The target is cysteine proteinase inhibitor 5 from Phtheirospermum japonicum, possibly a single domain of it.

Target sequence: MGGSKIVGGWQPIKNLTDPSVVKIANFAVAEHNQEPKATKLEFVSIISGERQVVAGLNYKLVISATESGSKSTKPDYYSTTVYEKSWEKLLKLISFQKLLKN

Starting binder sequence: DEDEEYYYIVLLQIIYFVLDYLRKKYGLDVKDPKVQRIARRIARRIMKKLIKEIGISDLPKKDFTDLMEKAKKILEEFEKSQ

Here is the predicted structure of the unmutated complex.
Amino acid sequence: MGGSKIVGGWQPIKNLTDPSVVKIANFAVAEHNQEPKATKLEFVSIISGERQVVAGLNYKLVISATESGSKSTKPDYYSTTVYEKSWEKLLKLISFQKLLKN
Amino acid sequence: DEDEEYYYIVLLQIIYFVLDYLRKKYGLDVKDPKVQRIARRIARRIMKKLIKEIGISDLPKKDFTDLMEKAKKILEEFEKSQ
């Protein structure tokens, strides 16, 4: 009788360098960059994240990225949600938004 | 424990995969408690074999897509030996 809400609940991702998580972040940036009016970004790092078990996995990540062609080394931060159904090799960008200061 | 939670997530992904497989191949009702029980049993056998083939310490280093490709092959092997 486990009291854990692993299925359907959001769980912190403790290993942010996990290849499965880094793949999600790279996918999110790549999909964002395909939007016609998007400011193109270069992925820098994953700041934090949560994972939700459904039929597949939902990821909510906070990432850092720089604008492509920018001379600044100071990244901005973004929130993104991605769905993965790994046995179907399916990735879907659900949302991608820049985080405002404050 | 970080590794314990990760292994449970992998097991749940295998369970969902097996349910999908049973539905597509045999037309089984995935909401049926008996079907769910069968899927969990198969998934645990797949997980045991994955751990044996990969090594428990190396499992978290694999991408989920790679893990699920191996899980598919293991399931096919189980079907063949039946």
């Amino acid at each position: 009788m486990g009291g854990s809400k692993i299925v359907g609940g959001w769980q912190p991702i403790k290993n942010l360098t996990d290849p499965s998580v880094v793949k999600i972040a790279n996918f999110a940036v790549a999909e964002h960059n395909q939007e016609p009016k998007a400011t193109k970004l270069e992925f820098v790092s994953i700041i934090s994240g949560e994972r939700q078990v459904v039929a597949g996995l939902n990821y909510k990540l906070v990432i850092s990225a720089t604008e492509s062609g920018s001379k600044s080394t100071k990244p901005d931060y973004y929130s993104t949600t991605v769905y993965e159904k790994s046995w179907e090799k399916l990735l879907k960008l659900i949302s991608f938004q820049k985080l405002l200061k404050n | 424990d970080e590794d314990e939670e990760y292994y449970y997530i992998v097991l749940l992904q295998i369970i969902y995969f097996v349910l999908d497989y049973l539905r597509k191949k045999y037309g089984l009702d995935v909401k049926d408690p008996k079907v769910q029980r069968i899927a969990r049993r198969i998934a645990r056998r797949i997980m045991k074999k994955l751990i044996k083939e990969i090594g428990i310490s190396d499992l978290p280093k694999k991408d989920f897509t790679d893990l699920m490709e191996k899980a598919k092959k293991i399931l096919e092997e189980f079907e063949k030996s039946q």

Every verdict on binding below comes from a computed estimate of the interface, and the structures are computed too; nothing here is measured.

The first variant combines Glu5 to Gln and Glu69 to Gln. It is predicted to bind more weakly than the incumbent, the best design so far, which here is the starting binder. Glu5, in the binder's first helix, only grazes the target's Gln11, Pro12 and Lys14. Glu69, in the fourth helix, lies against the target's Lys89 and forms a salt bridge with it. Glutamine is polar but uncharged, so it cannot keep that salt bridge, a plausible contributor to the loss. The variant's own pose is too uncertain to read contacts from, and the two edits are not separated. Neither is kept.

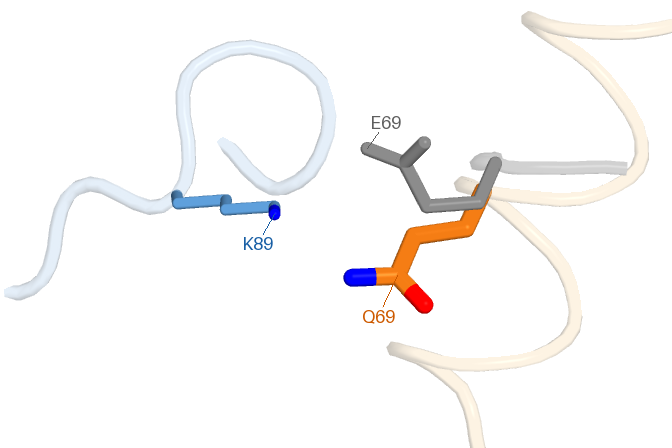
Close-up of Glu69 to Gln, with the old side chain in gray, the new one in orange and the target's Lys89 in blue. Here and below, any dashes link polar atoms that lie close in one sampled model; the text goes by what most predictions agree on, which may be fewer bonds.

When Gln13 to Asn and Glu69 to Asp are modeled together, the complex is predicted to be destabilized. In the incumbent, the side chain of Gln13, in the first helix, hydrogen-bonds to the backbone of the target's Gly56 and rests on Gly56 and Leu57. Asparagine has the same amide on a shorter side chain, and aspartate likewise shortens glutamate. Lost reach may matter at either site, but the new contacts are not reliably modeled. Both edits are dropped.

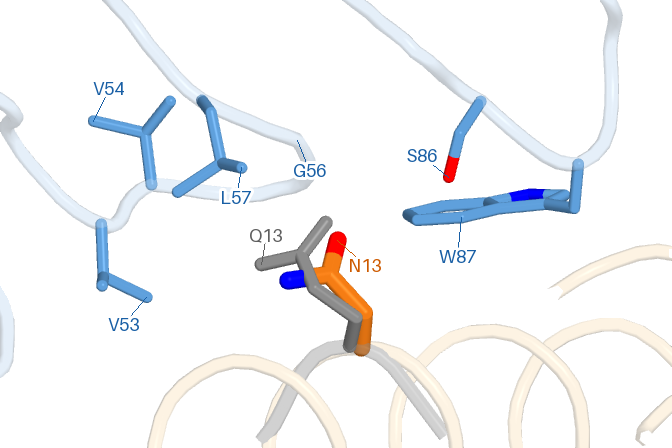
Close-up of Gln13 to Asn beside the target's Gly56, Leu57 and Trp87.

Next to the incumbent, the Glu2 to Phe variant is predicted to bind the target far better. Residue 2 sits in the loop ahead of the first helix, where Glu2 lies against the target's Lys14. Phe2 replaces a charged side chain with a large aromatic one, yet it settles into no lasting contact with the target. The listed contacts therefore do not explain the gain. As the only edit made, it can be credited with the predicted improvement, and Phe2 is carried forward.

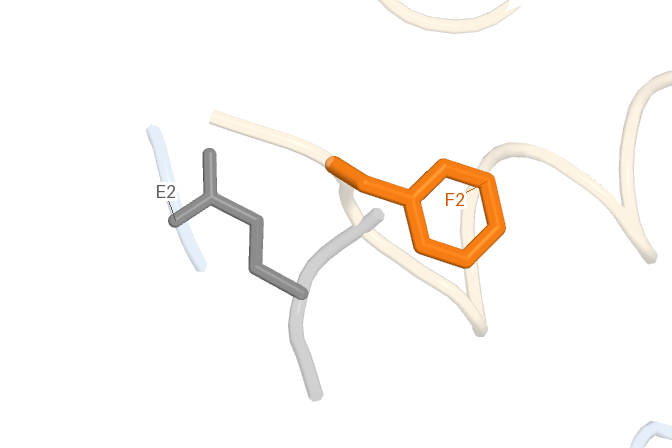
Close-up of Glu2 to Phe, with no target residue near enough to be drawn.

The binding call for Tyr8 to Glu with Glu69 to Asp is a large predicted loss. In the incumbent, Tyr8, on the first helix, covers the target's Gly2 and Gly3, while Glu69 holds its salt bridge to the target's Lys89. Glutamate at position 8 swaps an aromatic surface for a negative charge, which probably suits a contact built on packing poorly. No dependable pose shows where either new side chain goes, and the pair shares the blame. The incumbent stands.

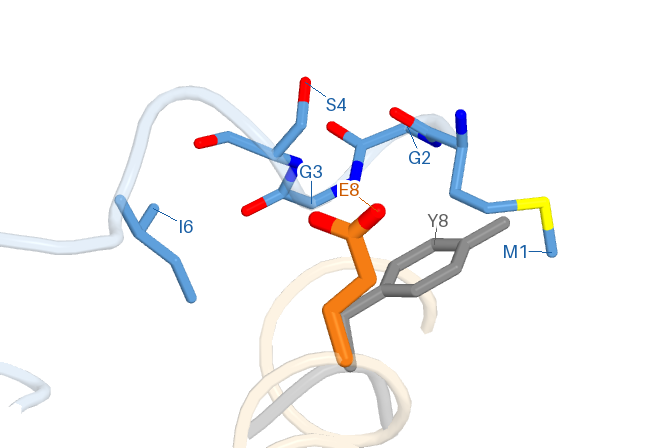
Close-up of Tyr8 to Glu near the target's Gly2, Gly3 and Ile6.

Per the model, Tyr6 to His with Asp63 to Gln probably lowers affinity for the target by a wide margin. Tyr6, in the first helix, lightly touches the target's Asp18 and Ser20; His6 keeps only the touch on Asp18. Asp63, in the loop before the fourth helix, forms a salt bridge with the target's Lys23 but also sits near the like-charged Glu84. Gln63 still rests on Lys23 and adds Pro19, without the salt bridge. That lost charge pairing may contribute, though the edits cannot be told apart. Neither is retained.

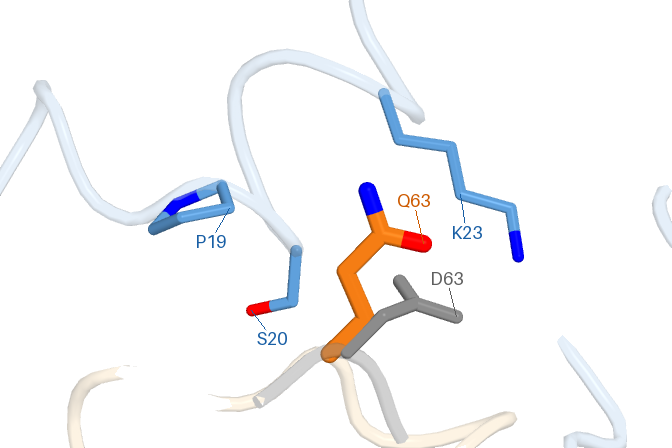
Close-up of Asp63 to Gln beside the target's Pro19, Ser20 and Lys23.

Predicted binding affinity following Glu5 to Pro and Glu69 to Asp turns out far lower. Glu5 has only light contacts with the target's Ile6, Gln11, Pro12 and Lys14, whereas Glu69 pairs with Lys89. Proline removes the charge at position 5 and stiffens the backbone, which may disturb this part of the first helix. The resulting pose is not trustworthy enough to test that idea, nor to divide the loss between the edits. The incumbent is unchanged.

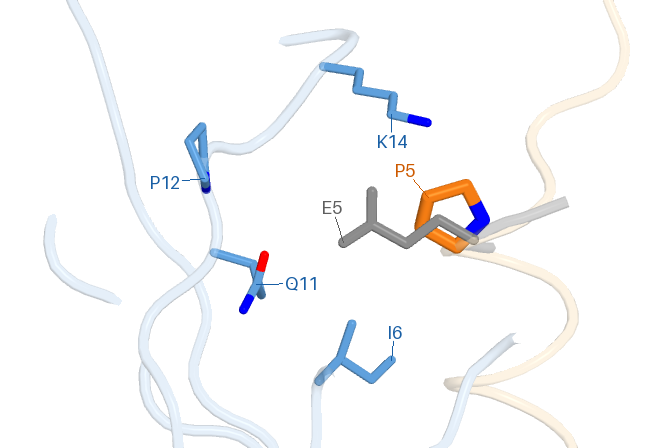
Close-up of Glu5 to Pro near the target's Gln11, Pro12 and Lys14.

The next variant carries Phe64 to Met and Glu69 to Asp, and is predicted to bind more strongly than the incumbent. Both residues are in the fourth helix. Phe64 lies over the target's Ser20 and Leu57; Met64 instead meets Ser86. Asp69 keeps the salt bridge to the target's Lys89, though it no longer packs against it. Methionine's flexible, nonpolar side chain may fit this surface more easily than a rigid ring, but the gain belongs to the pair. Both edits are carried forward.

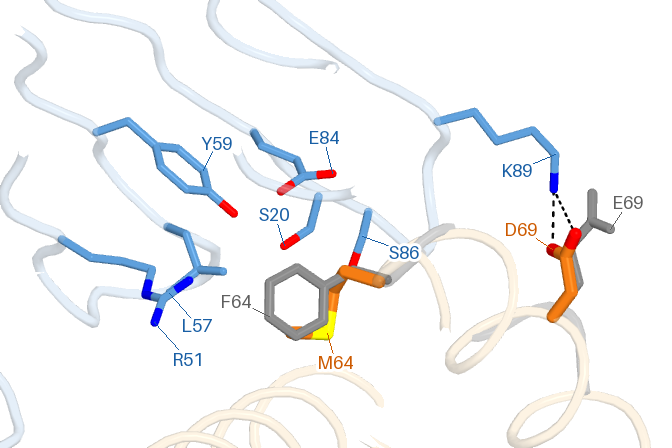
Close-up of Phe64 to Met and Glu69 to Asp, with the target's Leu57, Ser86 and Lys89.

When Lys62 to Tyr and Asp63 to Thr are modeled, the complex is predicted to be stabilized. Both positions are in the loop before the fourth helix. Lys62 has no lasting target contact, and Tyr62 only brushes Ser20. Asp63 gives up its salt bridge to the target's Lys23, but also its proximity to the negative Glu84; Thr63 lies against Pro19, Ser20 and Lys23. Relief from that like-charge clash may help, although Gln63 removed it too, in a losing pair. The two edits join the incumbent together, their shares unknown.

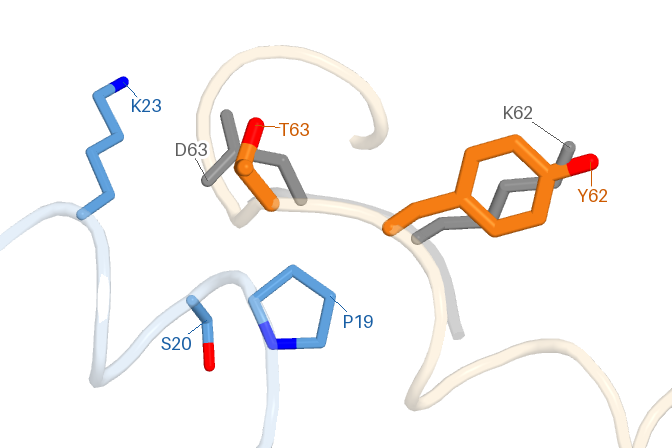
Close-up of Lys62 to Tyr and Asp63 to Thr beside the target's Pro19, Ser20 and Lys23.

Next to the incumbent, the variant with Tyr16 to Asp and Met68 to Ala is predicted to bind the target far worse. Tyr16, in the first helix, covers the target's Val54, Ala55 and Trp87; Met68, in the fourth, rests on Ser86 and Trp87. The edits put a small charged group and a tiny nonpolar one where two bulky side chains had met Trp87. Lost nonpolar coverage is a likely reason, but the new pose is unreliable and the effects are not isolated. Both edits are rejected.

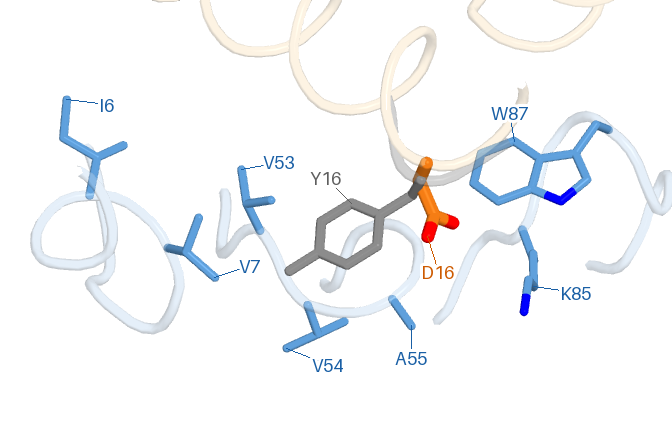
Close-up of Tyr16 to Asp near the target's Val54, Ala55 and Trp87.

The binding call for Glu5 to Asp with Phe17 to Gly is a large predicted loss. Asp5 actually gains a salt bridge to the target's Lys14, where Glu5 had only grazed Gln11 and Pro12. Phe17, in the first helix, lies on the target's Trp87; Gly17, with no side chain, scarcely reaches it. Tyr16 also leaves Trp87, while the binder's Leu75 moves onto it. The missing aromatic surface probably outweighs the new charge pair, though the edits came together. Neither is kept.

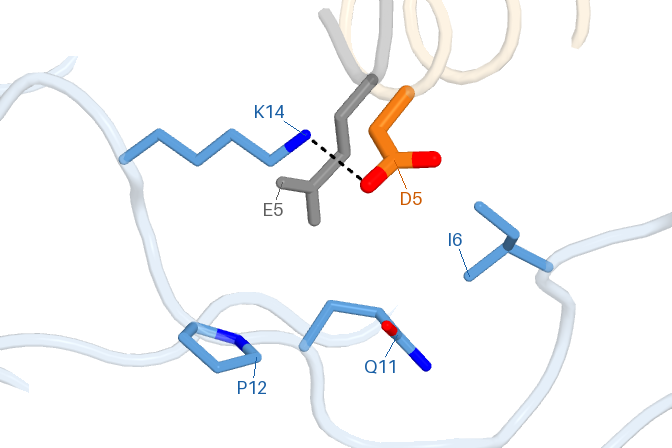
Close-up of Glu5 to Asp near the target's Gln11, Pro12 and Lys14.

Per the model, Tyr6 to Lys probably leaves affinity for the target about the same. Tyr6 now rests on the target's Ser20 and Arg51. Lys6 trades these for Asp18, with which it forms a salt bridge. Elsewhere, Gln13 gains contact with Trp87, while Ile9 leaves Val53 and Met64 leaves Ser86. A favorable charge pair may be offset by these lost contacts. With no predicted advantage, the edit is not adopted, and Tyr6 stays.

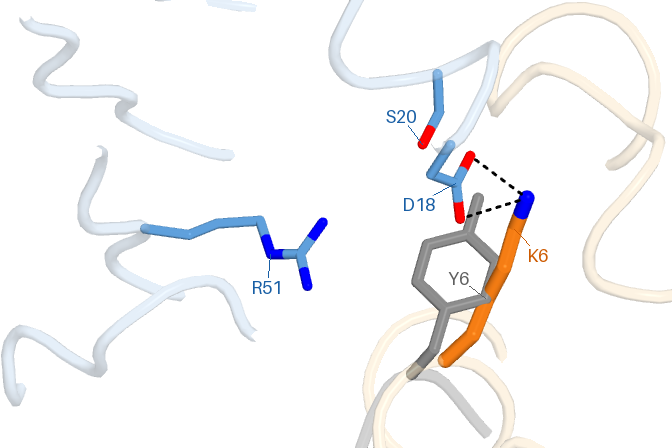
Close-up of Tyr6 to Lys beside the target's Asp18, Ser20 and Arg51.

Predicted binding affinity following Phe2 to Tyr and Phe17 to Glu turns out far lower. Phe2 has no lasting target contact to lose, and tyrosine differs from it only by a hydroxyl. Phe17 lies on the target's Trp87, and glutamate replaces its ring with a negative charge close to the target's own Glu88. That mismatch is the more apparent problem, but no reliable pose confirms it and the edits are not separated. Both are discarded.

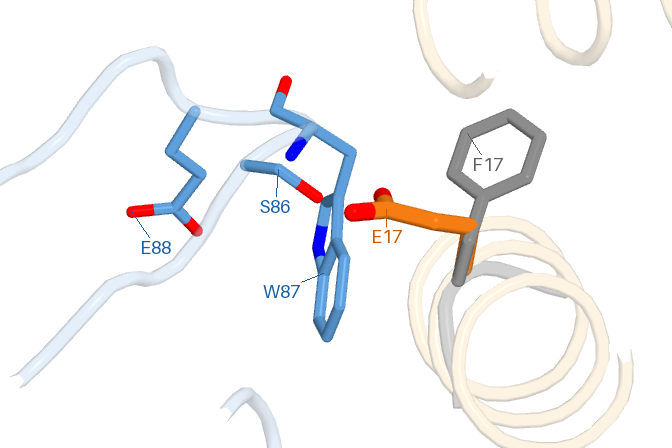
Close-up of Phe17 to Glu near the target's Ser86, Trp87 and Glu88.

Another variant pairs Thr63 to Asp with Met68 to Ile, and is predicted to bind more weakly than the incumbent. Asp63 recovers the salt bridge to the target's Lys23 but loses contact with Pro19. Ile68 still lies on Ser86 and Trp87, as Met68 does. Asp20 moves onto Trp87, while Thr65 leaves Lys89. The salt bridge evidently does not make up for the rest, though the contacts do not show which edit costs more. Thr63 and Met68 remain.

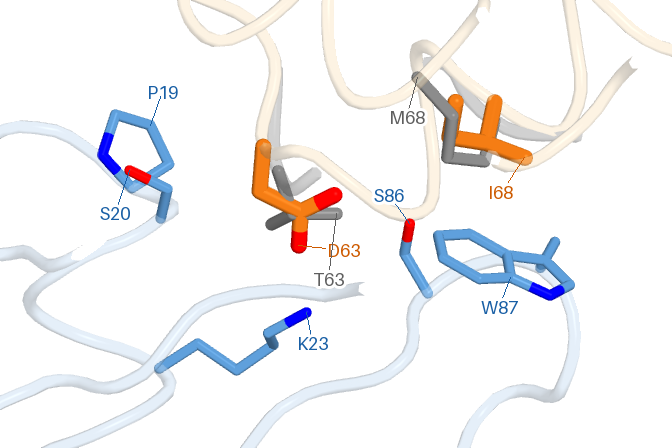
Close-up of Thr63 to Asp and Met68 to Ile, with the target's Lys23, Ser86 and Trp87.

When Tyr6 to Ile and Lys72 to Pro are modeled, the complex is predicted to be strongly destabilized. Tyr6 lies against the target's Ser20 and Arg51. Lys72, in the fourth helix, uses its side chain to hydrogen-bond to the backbone of the target's Trp87. Proline cannot make that bond and tends to break a helix, so it is a likely culprit, but the pose is unreliable and Ile6 is not tested alone. The incumbent keeps both residues.

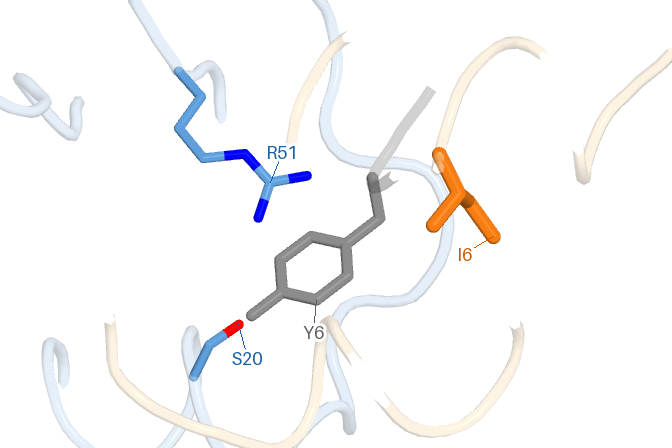
Close-up of Tyr6 to Ile near the target's Ser20 and Arg51.

Next to the incumbent, the variant with Gln13 to Lys and Phe17 to Glu is predicted to bind the target far worse. Gln13 hydrogen-bonds to the backbone of the target's Gly56 and rests on Gly56 and Leu57, while Phe17 covers Trp87. Both edits put a charge where the incumbent has a neutral side chain, probably a poor match for these contacts. The model gives no firm placement for either newcomer, and the loss is shared. Neither goes forward.

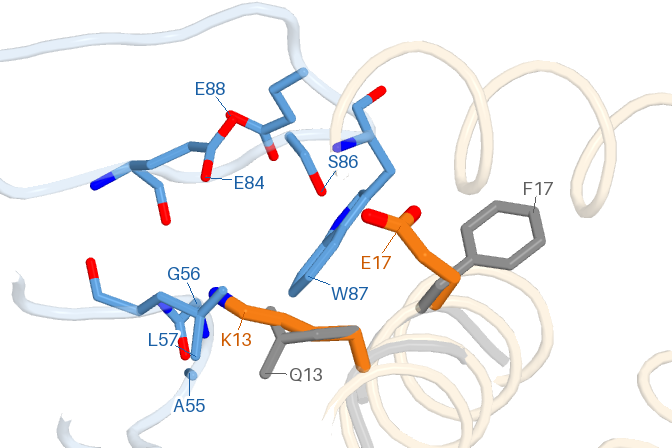
Close-up of Gln13 to Lys and Phe17 to Glu, with the target's Gly56, Leu57 and Trp87.

The binding call for Leu12 to Ala with Lys70 to Ile is a predicted gain. Leu12, in the first helix, packs against the target's Ile6 and Val53; Ala12 is much smaller and only skims Val53. Residue 70, in the fourth helix, has no lasting target contact either as lysine or as isoleucine. Direct contact shrinks, so the listed contacts do not account for the improvement, nor do they assign it to one edit. Ala12 and Ile70 both enter the incumbent.

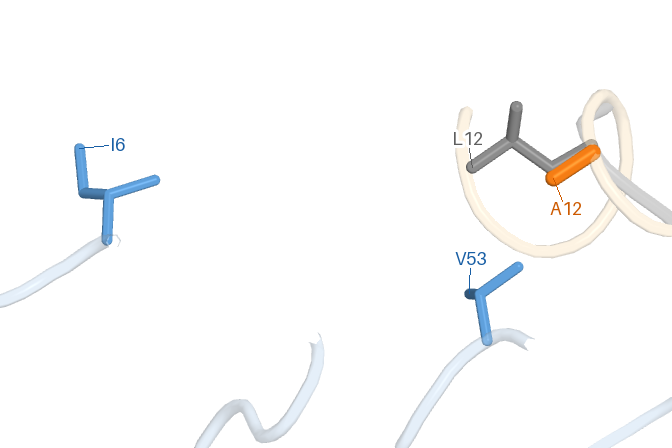
Close-up of Leu12 to Ala near the target's Ile6 and Val53.

Per the model, Tyr6 to Lys, now placed in the updated incumbent, probably does not alter affinity for the target appreciably. Tyr6 rests on the target's Arg51; Lys6 again turns to Asp18 and forms a salt bridge. Glu5 gains a salt bridge to Arg51 and a side-chain hydrogen bond to the backbone of Lys14, and Gln13 reaches Trp87, but Met64 loses Ser86. More polar contacts do not translate into a predicted gain. Tyr6 is retained.

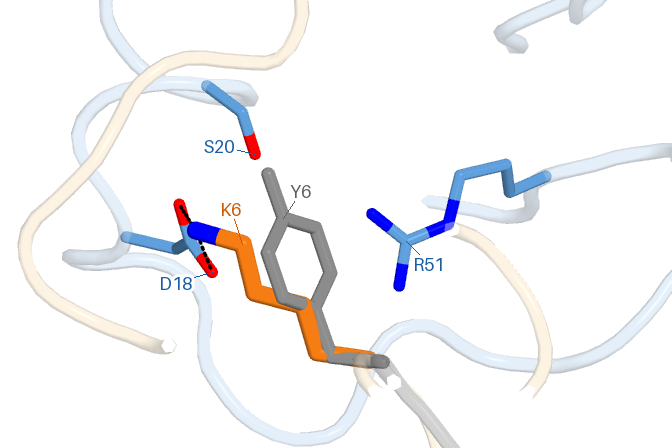
Close-up of Tyr6 to Lys in the updated incumbent, beside the target's Asp18 and Arg51.

Predicted binding affinity following Tyr6 to Lys and Phe78 to Ile turns out about unchanged. Lys6 once more exchanges the target's Arg51 for a salt bridge with Asp18. Residue 78, in the fourth helix, has no lasting target contact before or after. Glu5 pairs with Arg51, Gln13 touches Trp87, and Met64 shifts from Ser86 to Glu84. The exchange again appears balanced, and neither edit is adopted.

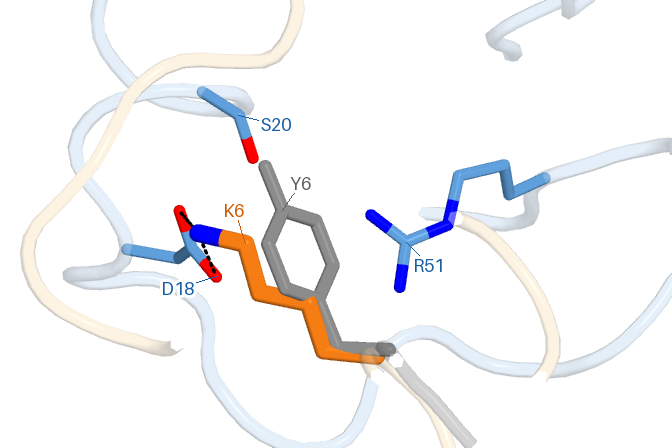
Close-up of Tyr6 to Lys, made alongside Phe78 to Ile, near the target's Asp18, Ser20 and Arg51.

The overall best is therefore the variant that introduced Ala12 and Ile70. It also carries Phe2, Tyr62, Thr63, Met64 and Asp69, and is predicted to bind far better than the starting design.

Final binder sequence: DFDEEYYYIVLAQIIYFVLDYLRKKYGLDVKDPKVQRIARRIARRIMKKLIKEIGISDLPKYTMTDLMDIAKKILEEFEKSQ

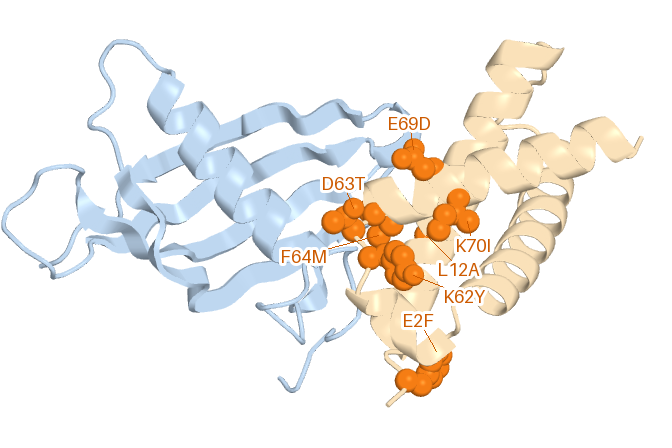
The whole final complex, with the target in pale blue, the binder in pale orange and the side chains changed from the start as orange spheres.

The predictions favor a binder that covers the target's Trp87 with large, largely nonpolar side chains. Tyr16, Phe17 and Met68 do this in the final design. Glycine or glutamate at position 17 appears only in variants with large predicted losses, always beside another edit, so keeping an aromatic there is the cautious choice. Lys72 adds a hydrogen bond to Trp87's backbone, and proline is best avoided there.

Near the target's Gly56 and Leu57, position 13 favors a neutral side chain with glutamine's reach; asparagine and lysine both occur in losing pairs. At position 69, an acid can pair with the target's Lys89. Aspartate belongs to both winning and losing pairs, so the shorter acid is workable but not proven better. Asp20 and Lys24, which meet Trp87 and Glu88, are never varied and are sensibly left alone.

Around the target's Lys23, threonine at position 63 works in the best design, and a salt bridge there is not required. Methionine at 64 is likewise part of a favorable pair. Position 6 accepts either tyrosine against Arg51 or lysine against Asp18, with little predicted difference. The clearest single gain, phenylalanine at position 2, comes without a lasting target contact, a reminder that contacts alone do not explain every predicted improvement.